Designing a minibinder against a cyanophage endonuclease V

The target is a protein annotated as DNA endonuclease V from Synechococcus phage S-CAM3, or possibly one domain of it. The site spans helices, strands and loops, and mixes hydrophobic and charged side chains.

Target sequence: MQIIDNFMPQDWHRQLCENVIDNPYFPWFDNKVLLAETAVEKRHNQHFCHLLYKEREVQSQNFPFFVPLFEKLNVDMIYRSQLNLTTCTSEIREFGYHIDNPLENDYMKYCKTAVYYINTCDGYTGFKDGRKVESVANRLCIFSSDLMHTSTTTTSERSRYVININYFGGELAQR

Starting binder, 63 residues: MTLEELFVEALKEFLEENGELTYKNALELTEYMFEEFVENGDVDAEEFFEVARGNFRRYLKIR

Co-folded model of the target and the binder:
């Protein structure tokens, strides 16, 4: 697992916030991604997404804006990528531990997951061993796609915004 | 013919038909090559991505 702060240039990050967070016309689609055991948990298990890339096709007119992020991440091939929005709740809720994509083929063991945190908040990415990667604006977290993890809501902001990237690529050069 | 030679040949053909290589086009070509050689079992995925990384990134930096 690799965590890199201030991953993108500040100007790029500022434009990202203007285009996504501060833009009331940015399109979000309701999506159920995570498992829940109870009806109460299911009511808190809602979030919104904006697909960038899926099933070998670009899914958004906004895709070109994200190319600099993929280039800096050393992406050779994208498996799937999307922005995720989760809303504020009265207390932190974890959506449930999962892997983003089934390990159907042997080559999926080379797939990496990166989470790019758009805004700072008290939400996090949690792992089975108890590690938590806090949402800090312009932070990147890279881990193997076979590593189980959970997303969360936030209590400190109106919404939590991240970019999820499932991809094949090289290691990052030292900082 | 080695995997590197196949990759370079595919890149040359793409450039002749399209005139330039963009990052989006490099991704599309990489996916095409992956489907042709890795998904059918001809080439190991780790070897494929090592070759693709070396060739595509050099082309993108030049362009």
């Amino acid at each position: 697992m690799q965590i890199i702060d201030n991953f993108m240039p500040q100007d790029w990050h500022r434009q990202l916030c203007e285009n996504v967070i501060d833009n009331p016309y940015f399109p979000w689609f309701d999506n159920k991604v995570l498992l829940a055991e109870t009806a109460v948990e299911k009511r808190h298990n809602q979030h919104f997404c904006h697909l960038l890339y899926k099933e070998r096709e670009v899914q958004s007119q906004n895709f070109p804006f994200f190319v600099p992020l993929f280039e800096k991440l050393n992406v050779d091939m994208i498996y799937r990528s999307q922005l995720n929005l989760t809303t504020c709740t009265s207390e932190i809720r974890e959506f449930g531990y999962h892997i983003d994509n089934p390990l159907e083929n042997d080559y999926m063991k080379y797939c990496k997951t990166a989470v790019y945190y758009i805004n700072t908040c008290d939400g996090y990415t949690g792992f089975k061993d108890g590690r938590k990667v806090e949402s800090v604006a312009n932070r990147l977290c890279i881990f193997s796609s076979d590593l189980m993890h959970t997303s969360t809501t936030t209590t400190s902001e109106r919404s939590r915004y991240v970019i999820n990237i499932n991809y094949f690529g090289g290691e990052l050069a030292q900082r | 013919m080695t995997l590197e030679e196949l990759f370079v040949e595919a890149l040359k053909e793409f450039l002749e038909e399209n005139g330039e290589l963009t990052y989006k086009n490099a991704l599309e070509l990489t996916e095409y090559m992956f489907e042709e050689f890795v998904e059918n079992g001809d080439v190991d995925a780790e070897e494929f991505f090592e070759v693709a990384r070396g060739n595509f990134r050099r082309y993108l930096k030049i362009r």

All structures and binding outcomes here come from computation, and none has been measured.

The binder starts out using its second and third helices. Its Tyr23 lies against target Val67, Phe70 and Glu71, its Phe34 and Phe49 meet target Met77, and its Glu39 and Arg53 form salt bridges with target Arg56 and Asp76, respectively. Each design is compared with the best so far, the working design. Residues belong to the binder unless labelled as the target's.

The first design is R57K, and the calculation is indifferent to it. Arg57, in helix 3, makes a salt bridge with target Asp76 and a hydrogen bond to the backbone of target Asn74. Lysine gives up the bridge but hydrogen bonds to target Asn74 and the Glu71 backbone, apparently an even trade. Arginine stays.

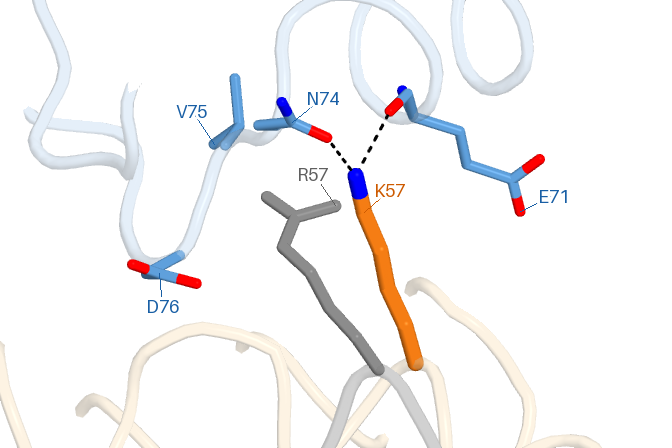
R57K near target Glu71, Asn74 and Asp76, with the old side chain gray, the new one orange and target residues blue. The close-ups each come from a single predicted structure, whose polar contacts are dashed; only those that persist from model to model count as bonds in the text.

E31D, in helix 2, is favored by the calculation and enters the working design. The shorter acid keeps the hydrogen bond to target Tyr53 and the contacts with target Arg56 and Met77. Meanwhile Lys24 reaches target Phe63, Glu28 hydrogen bonds to the target's Val58 backbone, and Glu39 to target Tyr107, so the helix may be seated better.

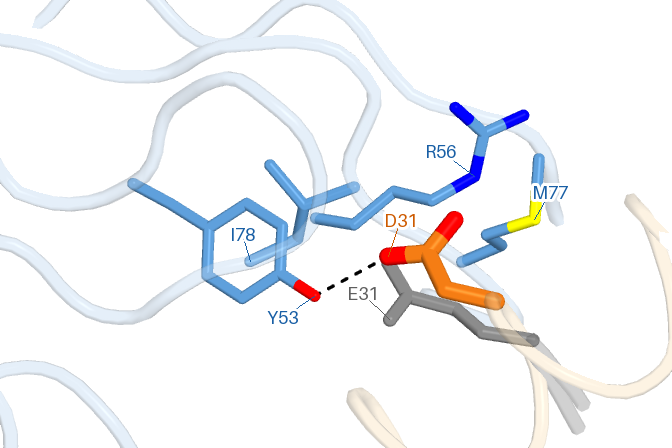
E31D with target Tyr53, Arg56 and Met77.

Combining Y23H, D31K and F49Y is strongly disfavored, and no reliable binding geometry emerges. The edits shrink the ring beside target Val67 and Phe70, put a positive charge near target Arg56, and add a hydroxyl by target Met77 and Phe168. Any of these could be responsible, and all are dropped.

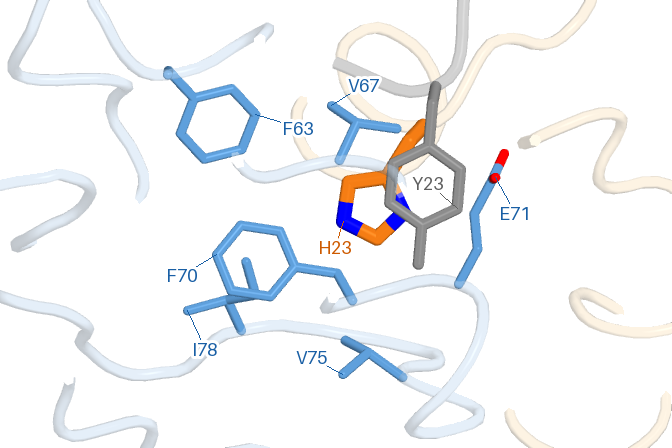
Y23H with target Val67, Phe70, Glu71 and Val75.

Y23F, K24V and E39S together come out level, so the working design stands. Phenylalanine covers the same patch as tyrosine without the hydrogen bond to the target's Val75 backbone. Val24 retains target Phe63 but loses target Val58, and Ser39 lets go of the target. New contacts from Leu27 to target Tyr53 and Met77 may compensate.

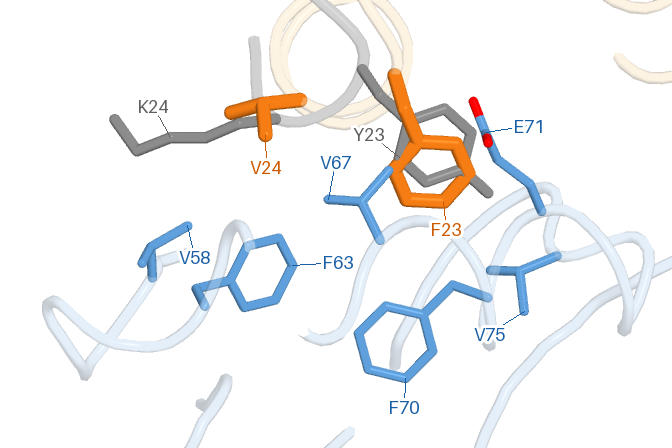
Y23F and K24V with target Val58, Phe63, Val67 and Phe70.

The calculation strongly disfavors E28R with A45K and E46R, and cannot place this binder with confidence. Glu28 had bonded to the target's Val58 backbone, while Ala45 and Glu46 only grazed target Tyr107 and Tyr110, respectively. Crowding or added positive charge could be the trouble, but no edit can be singled out. None is kept.

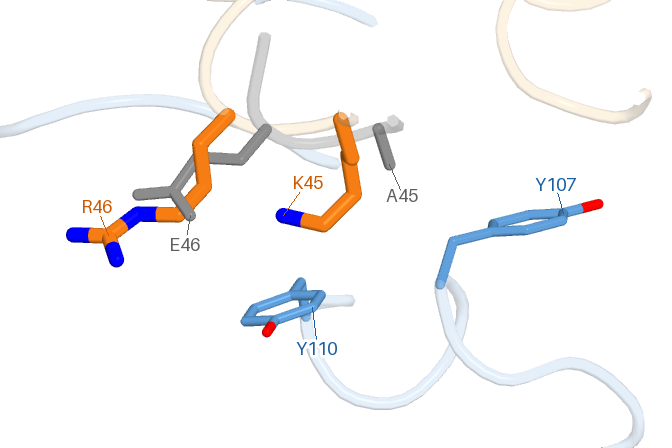
A45K and E46R beside target Tyr107 and Tyr110.

D31Y with R53N makes no clear difference and is set aside. Tyr31 still touches target Arg56 and Met77 without the hydrogen bond to target Tyr53. Asn53 loses the salt bridge to target Asp76, which Ala52 now touches. Neither polar link seems indispensable in this setting.

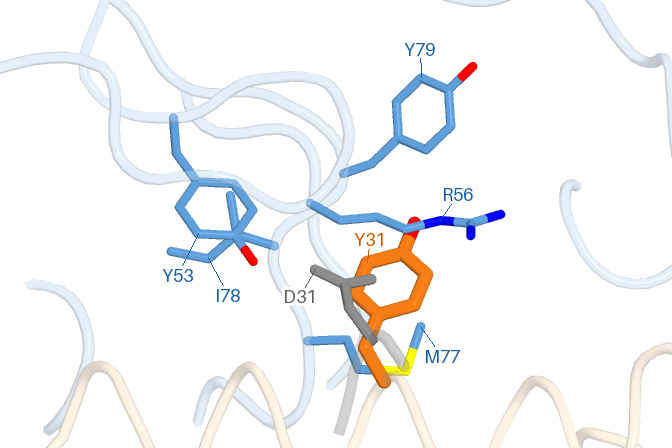
D31Y with target Tyr53, Arg56 and Met77.

Next comes N25D, which is favored and carried forward. This helix 2 position has no lasting contact with the target as either residue, so the contacts do not explain the gain.

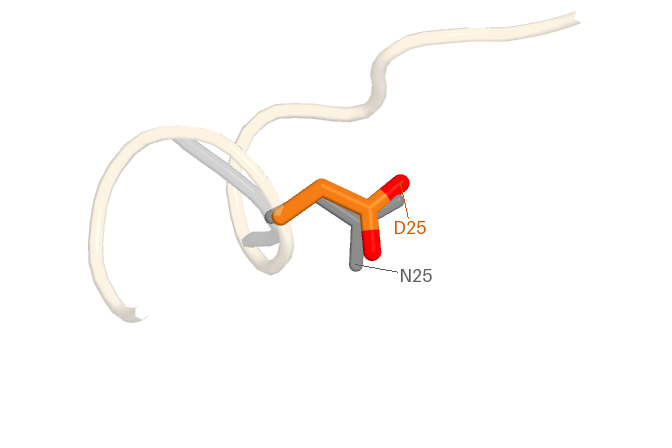
N25D, with no target residue close enough to draw.

E35P is heavily disfavored and discarded, with no trustworthy pose. Glu35 had formed a salt bridge with target Arg56. Proline removes that bridge and also lacks the backbone NH that a helix needs, so it may distort helix 2.

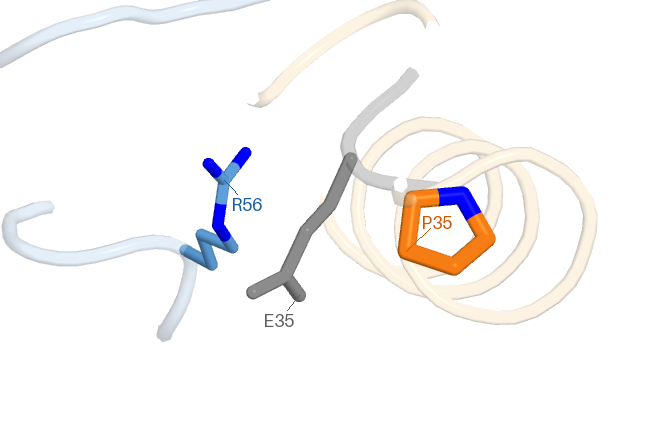
E35P laid onto the earlier design's pose, beside target Arg56.

The pair E35R and E46K is favored by the calculation and becomes the working design. Arg35 still lies against target Arg56 despite their like charges, and Lys46 stays on target Tyr110 without glutamate's hydrogen bond. Leu27 gains target Met77 and Arg57 gains target Asn74, though neither edit can be credited alone. Since the salt bridge at 35 is dispensable here, proline's problem was more likely the backbone.

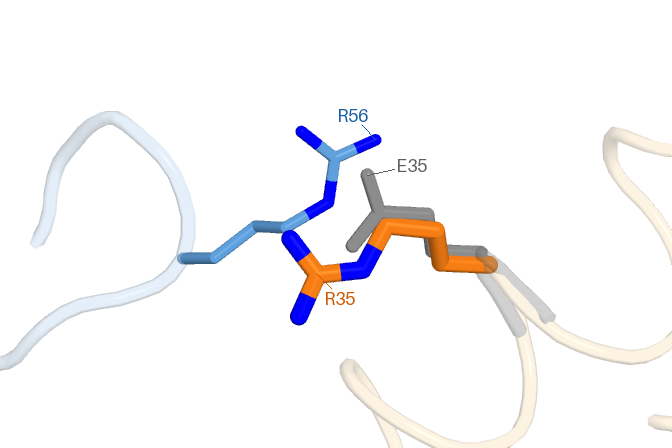
E35R beside target Arg56.

With E39F, the design is strongly disfavored, and glutamate stays. From its loop, Glu39 makes a salt bridge with target Arg56 and a hydrogen bond to target Tyr107. Phenylalanine touches that tyrosine but makes neither bond, and Leu27 shifts from target Met77 and Ile78 to target Val75 and Asp76. Serine lost the same bonds in a neutral combination, so the ring's bulk may matter, or the acid may count for more now that position 35 is positive.

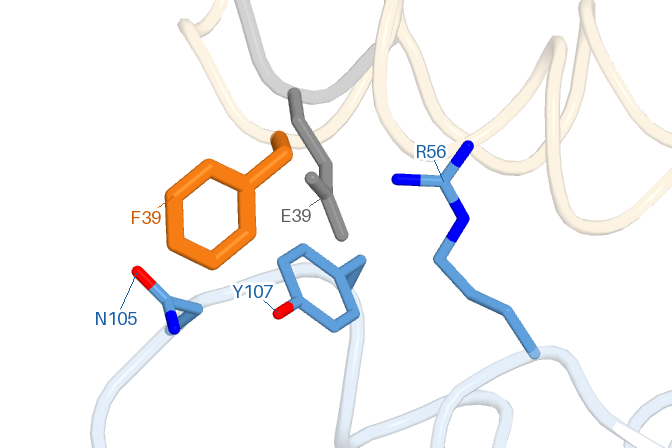
E39F with target Arg56, Asn105 and Tyr107.

E28L, R35K and F56V are favored as a set, and all are adopted. Leu28 trades the hydrogen bond to the target's Val58 backbone for contact with target Tyr53, a reasonable partner for a hydrophobic side chain. Lys35 remains against target Arg56, and Val56 gives up a marginal touch on target Val75 and Asp76. Tyr23 adds a hydrogen bond to the target's Phe70 backbone. How the gain divides among the edits is unknown.

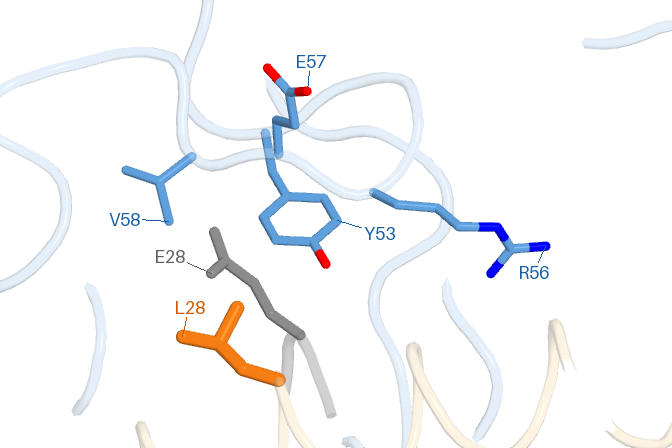
E28L with target Tyr53, Arg56, Glu57 and Val58.

The reversal D31E is neither favored nor disfavored, so aspartate remains. Both acids now form a salt bridge with target Arg56. Glutamate loses the hydrogen bonds to target Tyr53 and Arg56, and Leu28 leaves that tyrosine. Aspartate's earlier advantage seems to depend on its surroundings.

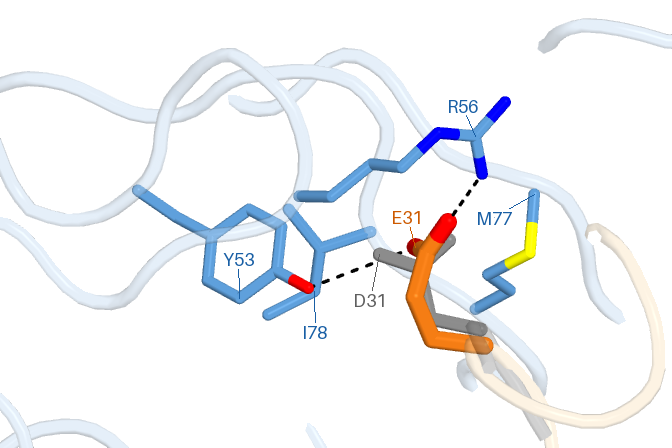
D31E with target Tyr53, Arg56 and Met77.

A design with Y23K, L27I and F34W is strongly disfavored and goes no further. Lys23 still reaches target Val67, Glu71 and Val75 but loses target Phe70 entirely. Ile27 adds target Ile78 to its contact with target Val75, and Trp34 keeps target Met77 and Tyr107. The missing ring at 23 is the most visible suspect, although tryptophan's size could also contribute.

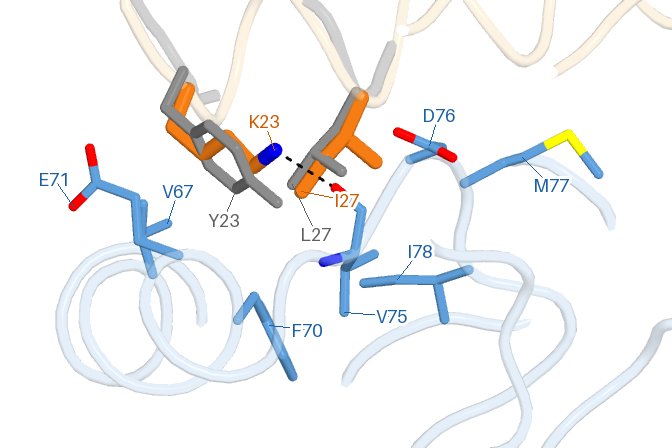
Y23K and L27I with target Val67, Phe70, Val75 and Ile78.

Y23A, R53F and R57S are also strongly disfavored and left behind. Ala23 only brushes target Val67 and Glu71. Phe53 exchanges the salt bridge to target Asp76 for a hydrogen bond through its backbone and contact with target Phe168 and Gly169, while Ser57 loses target Asn74. Position 23 is again a plausible cause, without being isolated.

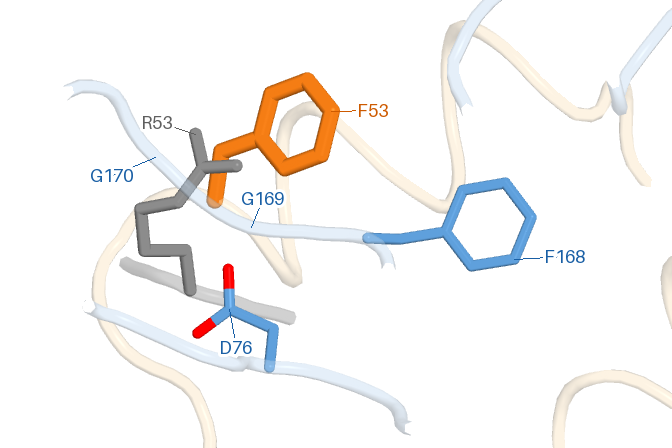
R53F with target Asp76, Phe168 and Gly169.

The calculation favors L15V with K24Y and F34H, giving a new working design. Where Lys24 touched only target Phe63, tyrosine spans target Val58, Phe63 and Val67, a nonpolar surface well suited to a ring. His34 keeps target Met77 and Tyr107 and adds a hydrogen bond to target Arg56, and Val38 gains target Tyr107. Position 15, in helix 1, stays off the interface. Either new ring could account for the gain.

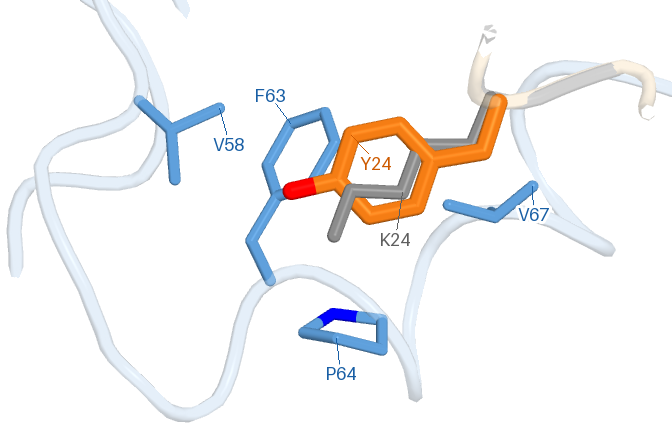
K24Y with target Val58, Phe63, Pro64 and Val67.

Tried on this background, R57K is again neutral and is not kept. Neither side chain now holds a stable contact with the target, which fits the lack of effect.

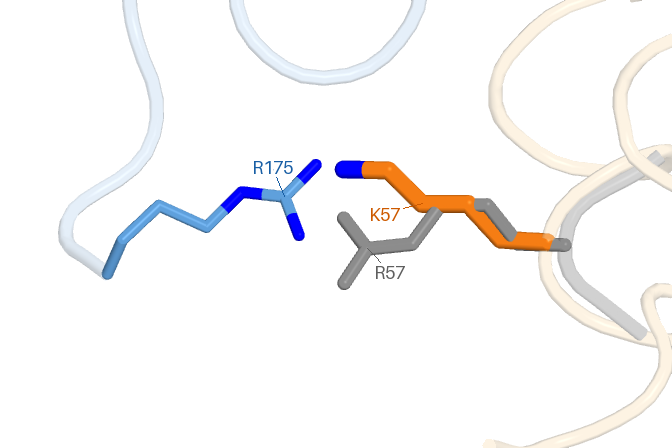
R57K with target Arg175.

Y23F, Y24E and L27V together are disfavored by the calculation, leaving the working design unchanged. Phe23 loses both hydrogen bonds to the target backbone. Glu24 loses target Val67 and sets a charge against target Val58 and Phe63, and Val27 leaves target Val75 for faint contacts nearby. His34 also loses its bond to target Arg56. Phenylalanine was tolerated at 23 earlier, so the other edits may matter more.

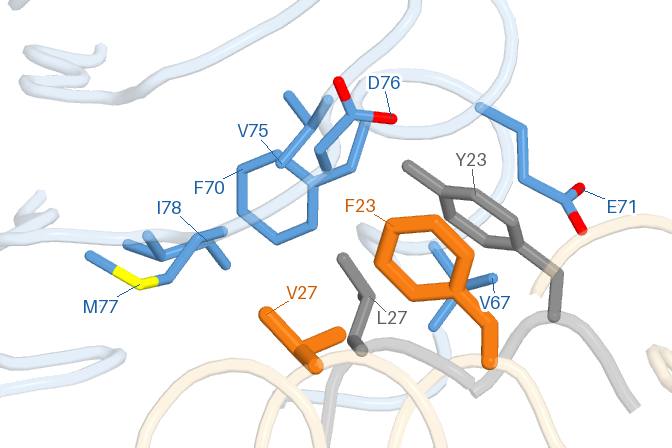
Y23F and L27V with target Val67, Phe70, Val75 and Met77.

The best design overall carries L15V, K24Y, N25D, E28L, E31D, F34H, E35K, E46K and F56V. It is strongly favored over the start, and its interface is predicted with confidence.

Final binder: MTLEELFVEALKEFVEENGELTYYDALLLTDYMHKEFVENGDVDAKEFFEVARGNVRRYLKIR

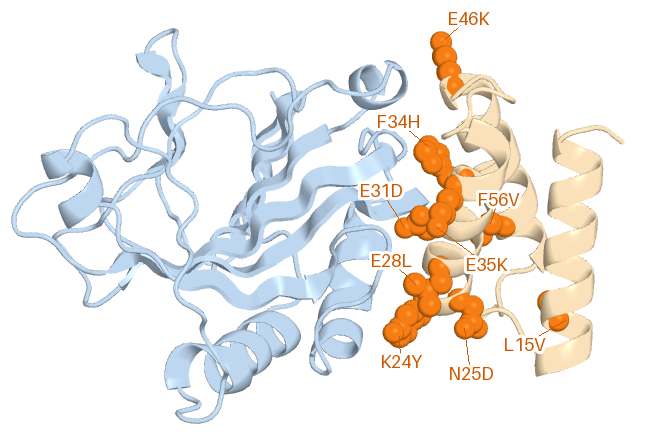
The final complex, with the target pale blue, the binder pale orange and side chains that differ from the start as orange spheres.

The predictions favor an aromatic ring at 23 against target Val67 and Phe70, with tyrosine also bonding to the target backbone. The favored design extends that cover with Tyr24 on target Val58 and Phe63, Leu27 on target Val75 and Leu28 on target Tyr53. Around target Arg56 it uses acids at 31 and 39, His34 as a hydrogen bond partner, and Lys35, whose like charge is tolerated. Helix 3 supplies Ala45 and Lys46 at target Tyr110, Phe49 at target Met77 and Phe168, and Arg53 at target Asp76. Position 57 accepts either arginine or lysine.

The clearest things to avoid, by the calculation, are proline at 35 and phenylalanine at 39. Histidine, lysine or alanine at 23, glutamate at 24, and lysine at 31 or 45 also appear only in disfavored designs, but always alongside other edits, so the case against each is less certain.